# Nanobody variants against a polymerase nucleotidyl transferase domain-containing protein

The target is a bacterial polymerase nucleotidyl transferase domain-containing protein.

Target sequence: MAAKDPEDPVLERFRGAARKLYGERVARLVLFGSRARGDARPDSDYDIAVFLHGDIPDRIEEIYRLADISSAILEETGEFVHAMPYRAEAYDERTPLMHEIRREGLTL

Starting nanobody, numbered sequentially along the chain: QLQLVESGGGLVQAGGSLRLSCTASGSAVLMGWFRQGPGKEREFVAVITRRDGRTYYVDSVKGRFTISRDNAKNTLYLQMNSLKSEDTAVYYCAAWAFDPNLTIYWGKGTRVTVSS

Predicted starting complex, target first:
Amino acid sequence: MAAKDPEDPVLERFRGAARKLYGERVARLVLFGSRARGDARPDSDYDIAVFLHGDIPDRIEEIYRLADISSAILEETGEFVHAMPYRAEAYDERTPLMHEIRREGLTL
Amino acid sequence: QLQLVESGGGLVQAGGSLRLSCTASGSAVLMGWFRQGPGKEREFVAVITRRDGRTYYVDSVKGRFTISRDNAKNTLYLQMNSLKSEDTAVYYCAAWAFDPNLTIYWGKGTRVTVSS
Repeated sequence: MAAKDPEDPVLERFRGAARKLYGERVARLVLFGSRARGDARPDSDYDIAVFLHGDIPDRIEEIYRLADISSAILEETGEFVHAMPYRAEAYDERTPLMHEIRREGLTL
Repeated sequence: QLQLVESGGGLVQAGGSLRLSCTASGSAVLMGWFRQGPGKEREFVAVITRRDGRTYYVDSVKGRFTISRDNAKNTLYLQMNSLKSEDTAVYYCAAWAFDPNLTIYWGKGTRVTVSS
């Protein structure tokens, strides 16, 4: 599925950095929220769900690692990526958030 | 809820210095400074990571501004040196909370005016 902005430098930077950080652990990278729906304002952040194979015993540590990526992208582009880590199995959970991600999300 | 209170803004001549402070009511994943100049959109200025204290800056302030924090006082600082008229703006403290969406909390802002 083609992204609505397939050459968006924020998304290209995030995808590259996340894959460098996690390697083959990356199960999915999914843009969701207003940027995925196409109704974002110019100052809207990017919401990205990061689905990882294997256990996440310290989710707070992964949030910090992703925040480092977001900070570098913020410096380079002026745009902030809200990146949150999940177990790969969470994608199929029956929660309002995962329903939104499956319904409207754009896989990077 | 995270509350942020800025201080330290004012009027200063070009080439001068100011130090901004922001006191937070709790801890955050990231803290930083943004600014909004007259007729402009709000722009990123600087951010500091909580874990290891790495700092990031917009190109236009590198070498002139220094972001820092005092963990004991839960306070964020922005030291602004060699100020230029282009630095005139309302400066906002920002903090990203520990929650599922990394909610961004903003202070009310402190005005910095740089005169020729």

All structures and outcomes here come from computational prediction, and none has been measured in a lab.

## 1. Pro100 to leucine

What does leucine in place of Pro100 do for the starting nanobody?

Predicted binding is unchanged. Proline only grazes target Met84 and Tyr86, and leucine is just as loosely associated with target Arg59 and Met84. The position seems too peripheral for a larger hydrophobic side chain to matter. The starting sequence remains the working design.

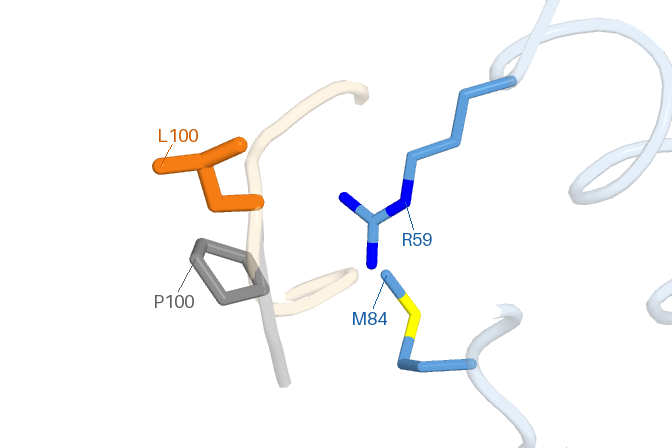
Leucine (orange) in place of Pro100 (gray), with target Arg59 and Met84 in blue. Here and below, any dashes link polar atoms that lie close in one sampled model; the text goes by what most predictions agree on, which may be fewer bonds.

## 2. Tyr56 to phenylalanine

How does the binder fare with phenylalanine in place of Tyr56?

The predicted effect is neutral. Either ring lies against Ser71, Ala72 and Glu75 on a target helix, suggesting that the hydroxyl is dispensable. Elsewhere, packing gained by binder Leu102 and Ile104 accompanies packing lost by binder Leu30 and Phe44. Tyrosine stays.

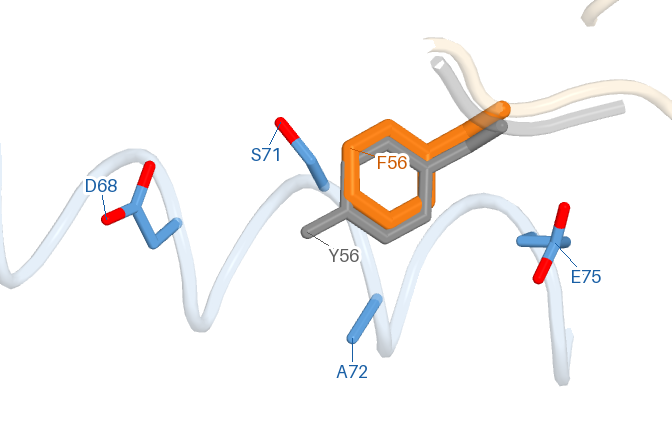
Phenylalanine in place of Tyr56, with target Asp68, Ser71, Ala72 and Glu75.

## 3. Pro100 to valine

What happens with valine in place of Pro100?

This variant leaves predicted binding about the same, so proline is retained. Valine brushes target Met84, as proline does, and gives up the faint contact with target Tyr86. Neither side chain engages the surface firmly.

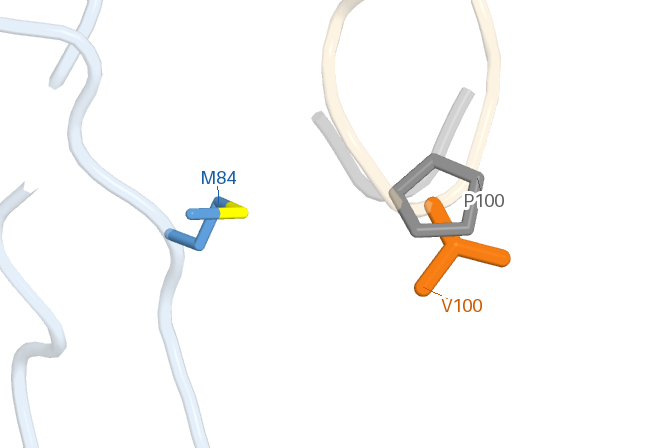
Valine in place of Pro100, beside target Met84.

## 4. Asp99 to glycine

What is the effect of glycine in place of Asp99?

Predicted binding holds steady. Both residues only skim target Met84, so the acidic side chain appears to contribute little. Binder Trp96 gains a hydrogen bond to target His82 and binder Phe98 reaches target Ile63, while binder Phe34 loses its packing against target Leu74. The mutation is not kept.

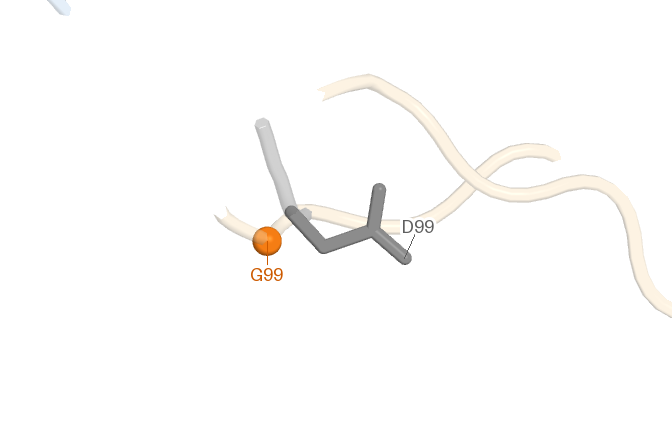
Glycine in place of Asp99, with no target residue near enough to show.

## 5. Trp96 to aspartate

How does the design respond to aspartate in place of Trp96?

Predicted binding is sharply reduced. Tryptophan rests against Phe80 on a target strand, whereas the aspartate variant cannot be placed reliably on the target, leaving its contacts unknown. A short, charged side chain is plausibly a poor partner for this aromatic surface. The working design stays as it is.

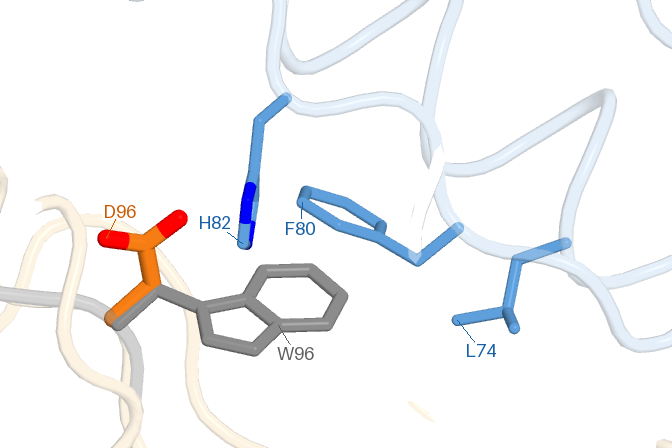
Aspartate in place of Trp96, overlaid on the earlier design's pose, with target Leu74, Phe80 and His82.

## 6. Trp96 to leucine

What about leucine in place of Trp96?

Predicted binding is improved. Leucine trades tryptophan's packing against target Phe80 for light contact with Phe80 and His82. Meanwhile, binder Leu102 settles against target Ile63, and binder Ile104 against target Phe80. A smaller residue that is still hydrophobic may let these neighbors fit more closely. Leu96 joins the working design.

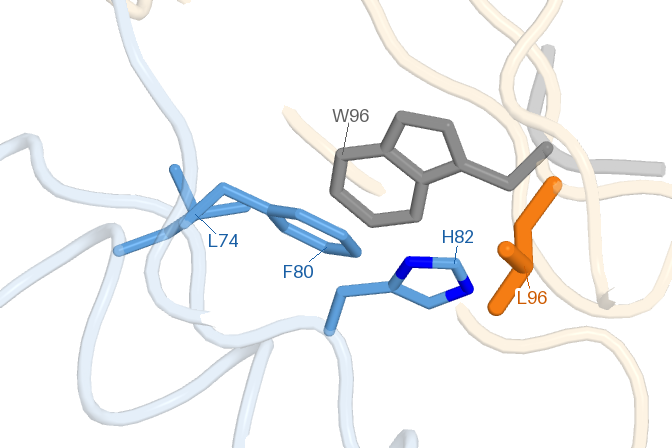
Leucine in place of Trp96, with target Leu74, Phe80 and His82.

## 7. Val47 to glutamine

What follows from glutamine in place of Val47?

The predicted effect is strongly negative. In the working design, valine sits against Ser71 and Leu74 of the target helix; with glutamine, no dependable arrangement of the complex emerges. A longer, polar side chain is probably hard to accommodate beside the nonpolar Leu74. Valine is retained.

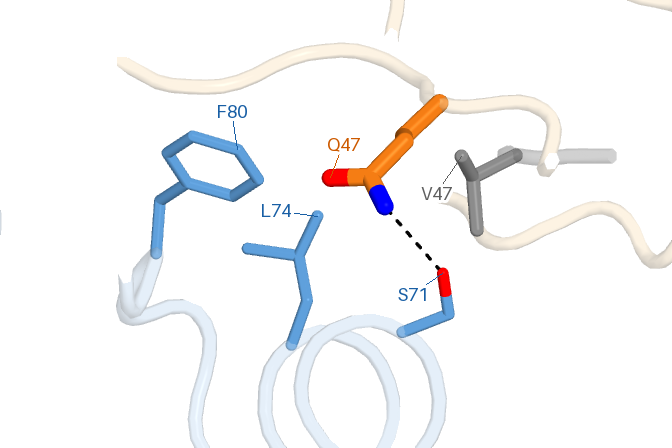
Glutamine in place of Val47, with target Ser71, Leu74 and Phe80.

## 8. Leu102 to asparagine

How does asparagine in place of Leu102 compare with the working design?

It reduces predicted binding and is set aside. Leucine nestles among target Ile63, His82 and Met84 and has a backbone hydrogen bond with His82. Asparagine loses that bond and only brushes His82 and Met84. Its polar amide seems a poor substitute for hydrocarbon here, even though binder Phe34 gains contact with target Phe80.

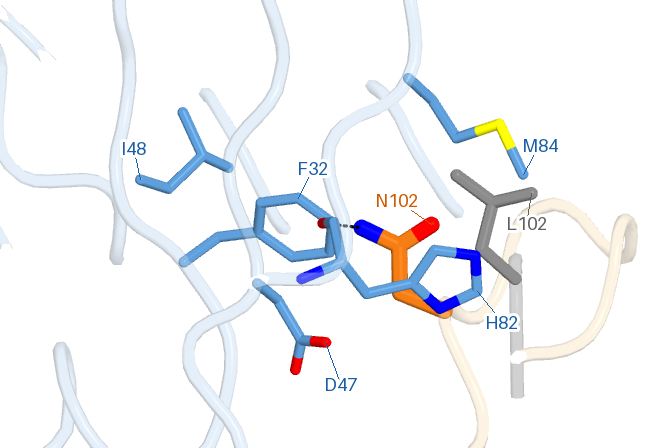
Asparagine in place of Leu102, with the earlier binder overlaid on the new pose and target Phe32, Asp47, Ile48, His82 and Met84 drawn.

## 9. Phe98 to leucine

What does leucine in place of Phe98 do?

The predicted effect is positive, and Leu98 is carried forward. Phenylalanine leans on target Ile60 and Tyr64, while leucine keeps Ile60 and exchanges Tyr64 for target Ile63. A branched aliphatic side chain may fit this end of the helix better than a flat ring does.

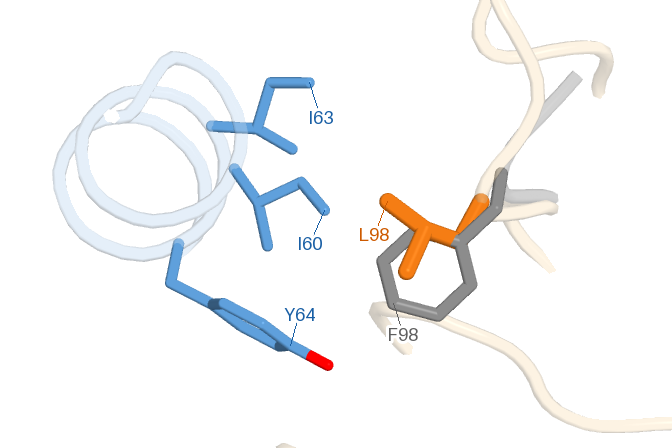
Leucine in place of Phe98, with target Ile60, Ile63 and Tyr64.

## 10. Arg54 to lysine

What is the outcome with lysine in place of Arg54?

Predicted binding is unchanged. Neither residue makes lasting contact with the target in this design, and the positive charge is preserved, so the interface has little to respond to. Arginine stays.

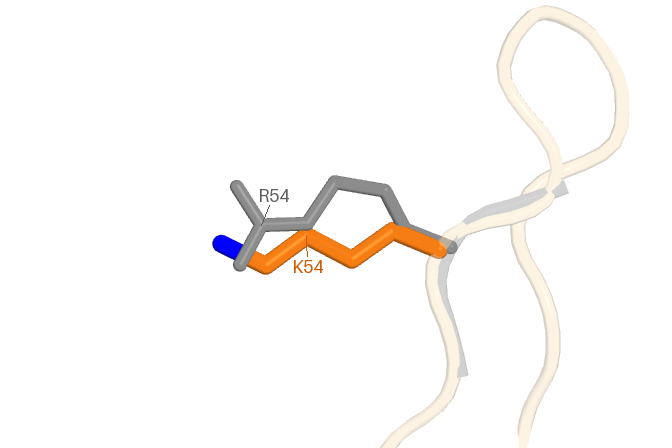
Lysine in place of Arg54, with no target residue within drawing distance.

## 11. Leu102 to lysine

How does the binder fare with lysine in place of Leu102?

Predicted binding is greatly reduced. The backbone hydrogen bond with target His82 survives, but leucine's packing against target Ile63, His82 and Met84 disappears. Elsewhere, binder Leu96 gains packing against His82, and binder Lys62 loses packing against target Glu75. Together with the asparagine variant, this suggests that the site needs a hydrophobic side chain and that the backbone bond is not enough. Leucine remains.

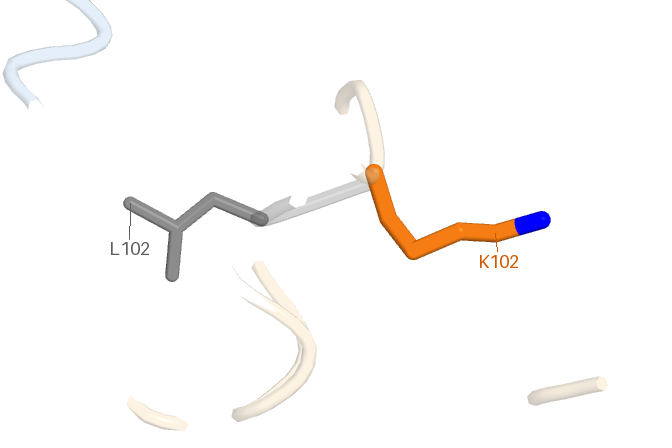
Lysine in place of Leu102, with the earlier binder overlaid on the new pose and no target residue near enough to draw.

## 12. Val29 to leucine

What happens with leucine in place of Val29?

The predicted effect is negative, so valine is kept. Both side chains meet target Ile63 and Tyr64, and the contacts do not explain the difference. Leucine's extra length or different branching may fit less comfortably against the helix.

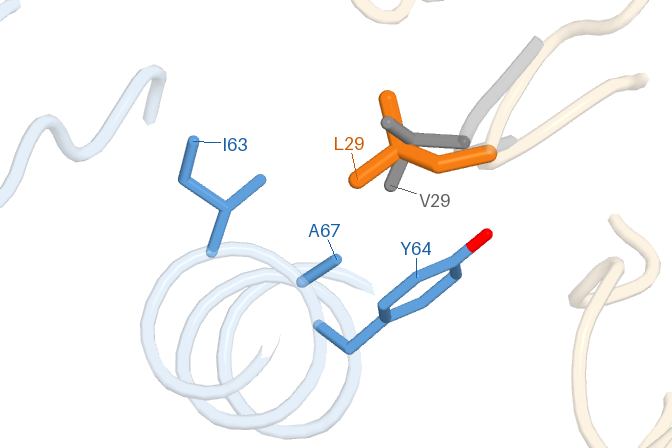
Leucine in place of Val29, with target Ile63, Tyr64 and Ala67.

## 13. Ala97 to glycine

What comes of glycine in place of Ala97?

There is no appreciable change in predicted binding. Neither residue touches the target consistently. The neighboring binder Leu98 loses its contact with target Ile63, apparently at little cost. The working design keeps alanine.

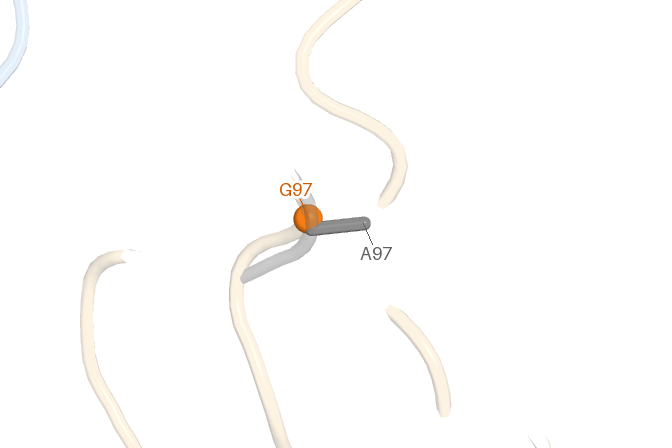
Glycine in place of Ala97, with no target residue close enough to appear.

## 14. Ile104 to valine

How does the design respond to valine in place of Ile104?

Predicted binding stays level. Isoleucine presses against target Phe80, whereas the shorter valine only grazes target Phe80 and Asp45. A new salt bridge between binder Arg51 and target Asp68 might offset the looser packing. The mutation is not adopted.

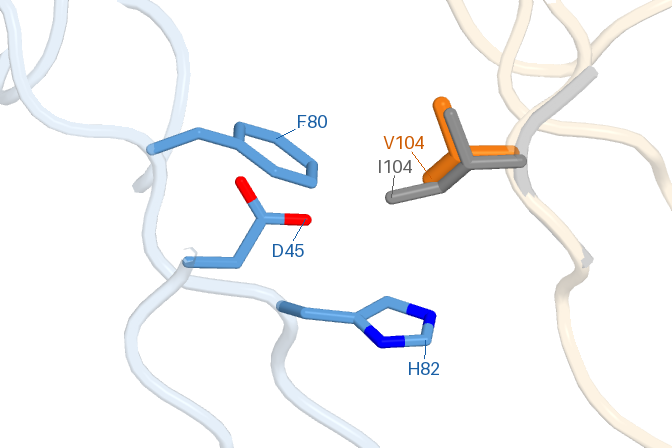
Valine in place of Ile104, with target Asp45, Phe80 and His82.

## 15. Thr49 to isoleucine

What is the effect of isoleucine in place of Thr49?

This mutation improves predicted binding and enters the working design. Threonine makes only glancing contact with target Asp68 and Ser71, while isoleucine fits against target Tyr64 and Asp68. Binder Arg54 also gains a salt bridge to Asp68. The larger nonpolar side chain may cover the helix well enough to outweigh packing lost elsewhere, between binder Leu98 and target Ile60 and Ile63, and between binder Lys62 and target Glu75.

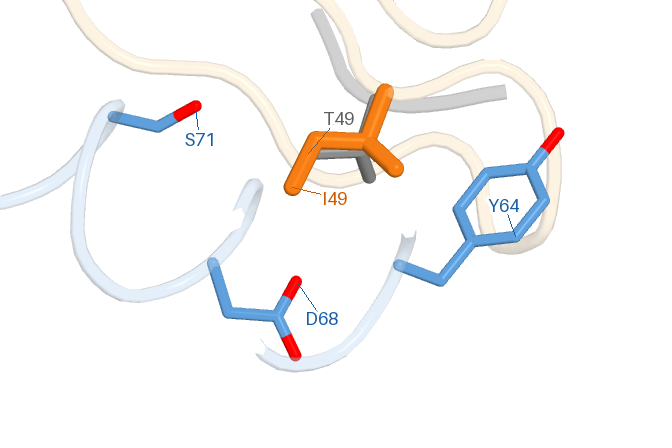
Isoleucine in place of Thr49, with target Tyr64, Asp68 and Ser71.

## 16. Arg51 to valine

What does valine in place of Arg51 do?

Predicted binding is reduced. Arginine both lies against target Tyr64 and forms a salt bridge with target Glu61, and valine preserves only the Tyr64 contact. The missing charge pair is a likely cause, although binder Leu30 also loses target Phe80 while binder Leu98 regains target Ile60. Arginine is retained.

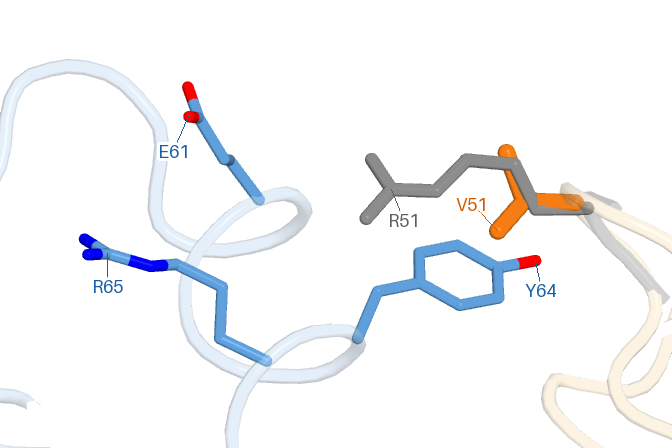
Valine in place of Arg51, with target Glu61, Tyr64 and Arg65.

## 17. Ile104 to alanine

How does alanine in place of Ile104 compare?

Its predicted effect is negative. In the current working design, isoleucine covers target Phe80 and His82, whereas alanine holds no stable contact. Added packing in that region by binder Leu96 and Leu102 does not make up the difference. Since valine is tolerated in an earlier design, the position seems to accept a little trimming but still need some nonpolar bulk. Isoleucine stays.

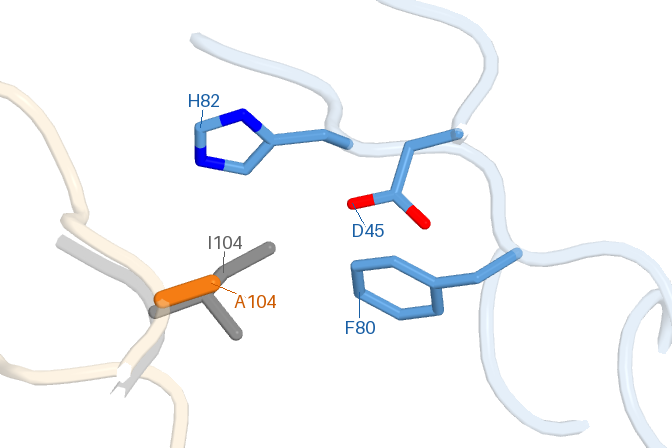
Alanine in place of Ile104, with target Asp45, Phe80 and His82.

## 18. Pro100 to glutamine

What happens with glutamine in place of Pro100?

The predicted effect is neutral, and proline remains. Each residue merely skims target Arg59. With leucine, valine and glutamine all making little difference, this position appears to lie at a tolerant edge of the interface.

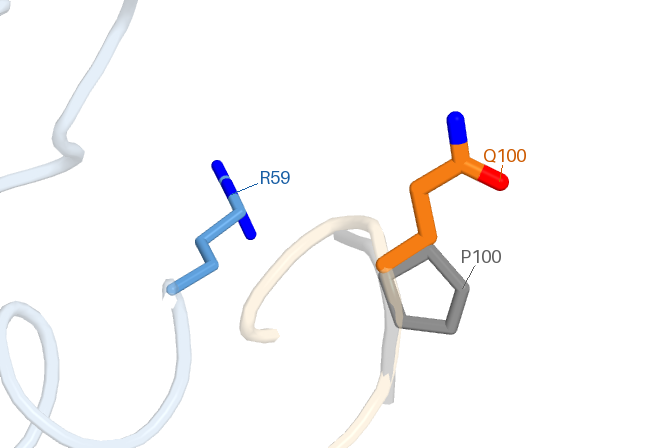
Glutamine in place of Pro100, beside target Arg59.

## 19. Arg54 to lysine alongside Ile49

Now that the binder carries Ile49, what does lysine in place of Arg54 do?

Predicted binding is again unchanged. This time arginine has a salt bridge to target Asp68, and lysine loses it without forming a lasting contact of its own. That bridge therefore seems to add little, and probably does not explain the benefit of Ile49. Arginine is kept.

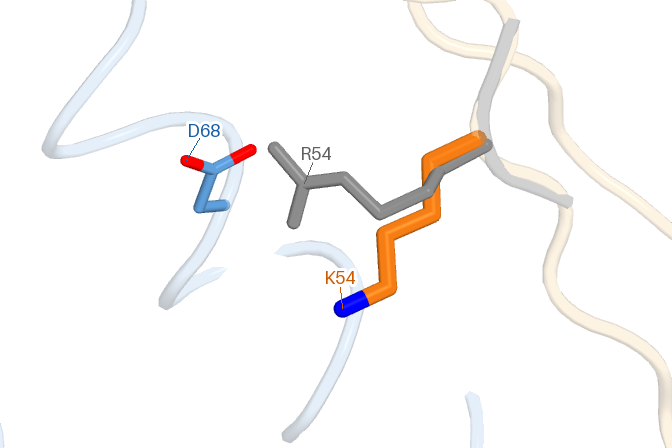
Lysine in place of Arg54, with target Asp68.

## The best design and what the target favors

The best design carries leucine in place of Trp96, leucine in place of Phe98 and isoleucine in place of Thr49. Its predicted binding is greatly improved over the start, and its interface is modelled with confidence.

Final sequence: QLQLVESGGGLVQAGGSLRLSCTASGSAVLMGWFRQGPGKEREFVAVIIRRDGRTYYVDSVKGRFTISRDNAKNTLYLQMNSLKSEDTAVYYCAALALDPNLTIYWGKGTRVTVSS

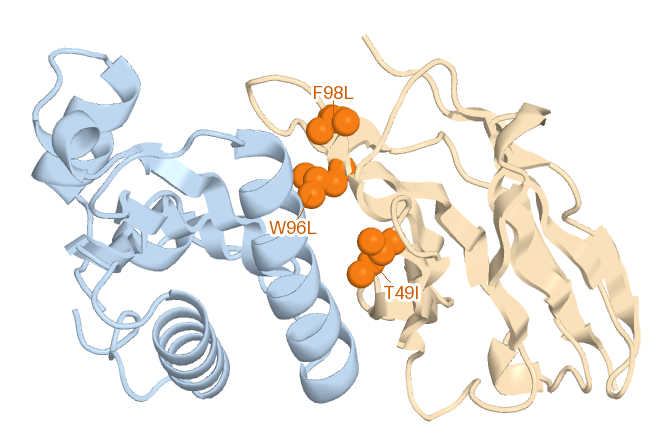
The whole final complex, with the target pale blue, the binder pale orange and the side chains that differ from the start as orange spheres.

Along the target helix, the predictions favor well-fitted hydrophobic side chains: binder Val29 against target Ile63 and Tyr64, binder Ile49 against target Tyr64 and Asp68, and binder Val47 against target Leu74. Either tyrosine or phenylalanine serves at binder position 56. Arginine is favored over valine at 51, where it pairs with target Glu61, whereas the salt bridge from binder Arg54 appears optional.

Around target Phe80, His82 and Met84, the predictions favor leucine at binder position 102 and isoleucine or valine at 104. Leucine is also preferred to the original aromatic residues at 96 and 98, although neither leucine packs firmly against the target in the final model, so their benefit may be indirect.

The changes to avoid, by these predictions, are polar or charged side chains at binder positions 47, 96 and 102, enlarging Val29 to leucine, and shortening Ile104 to alanine. Binder positions 54, 97, 99 and 100 tolerate the mutations tried but gain nothing from them.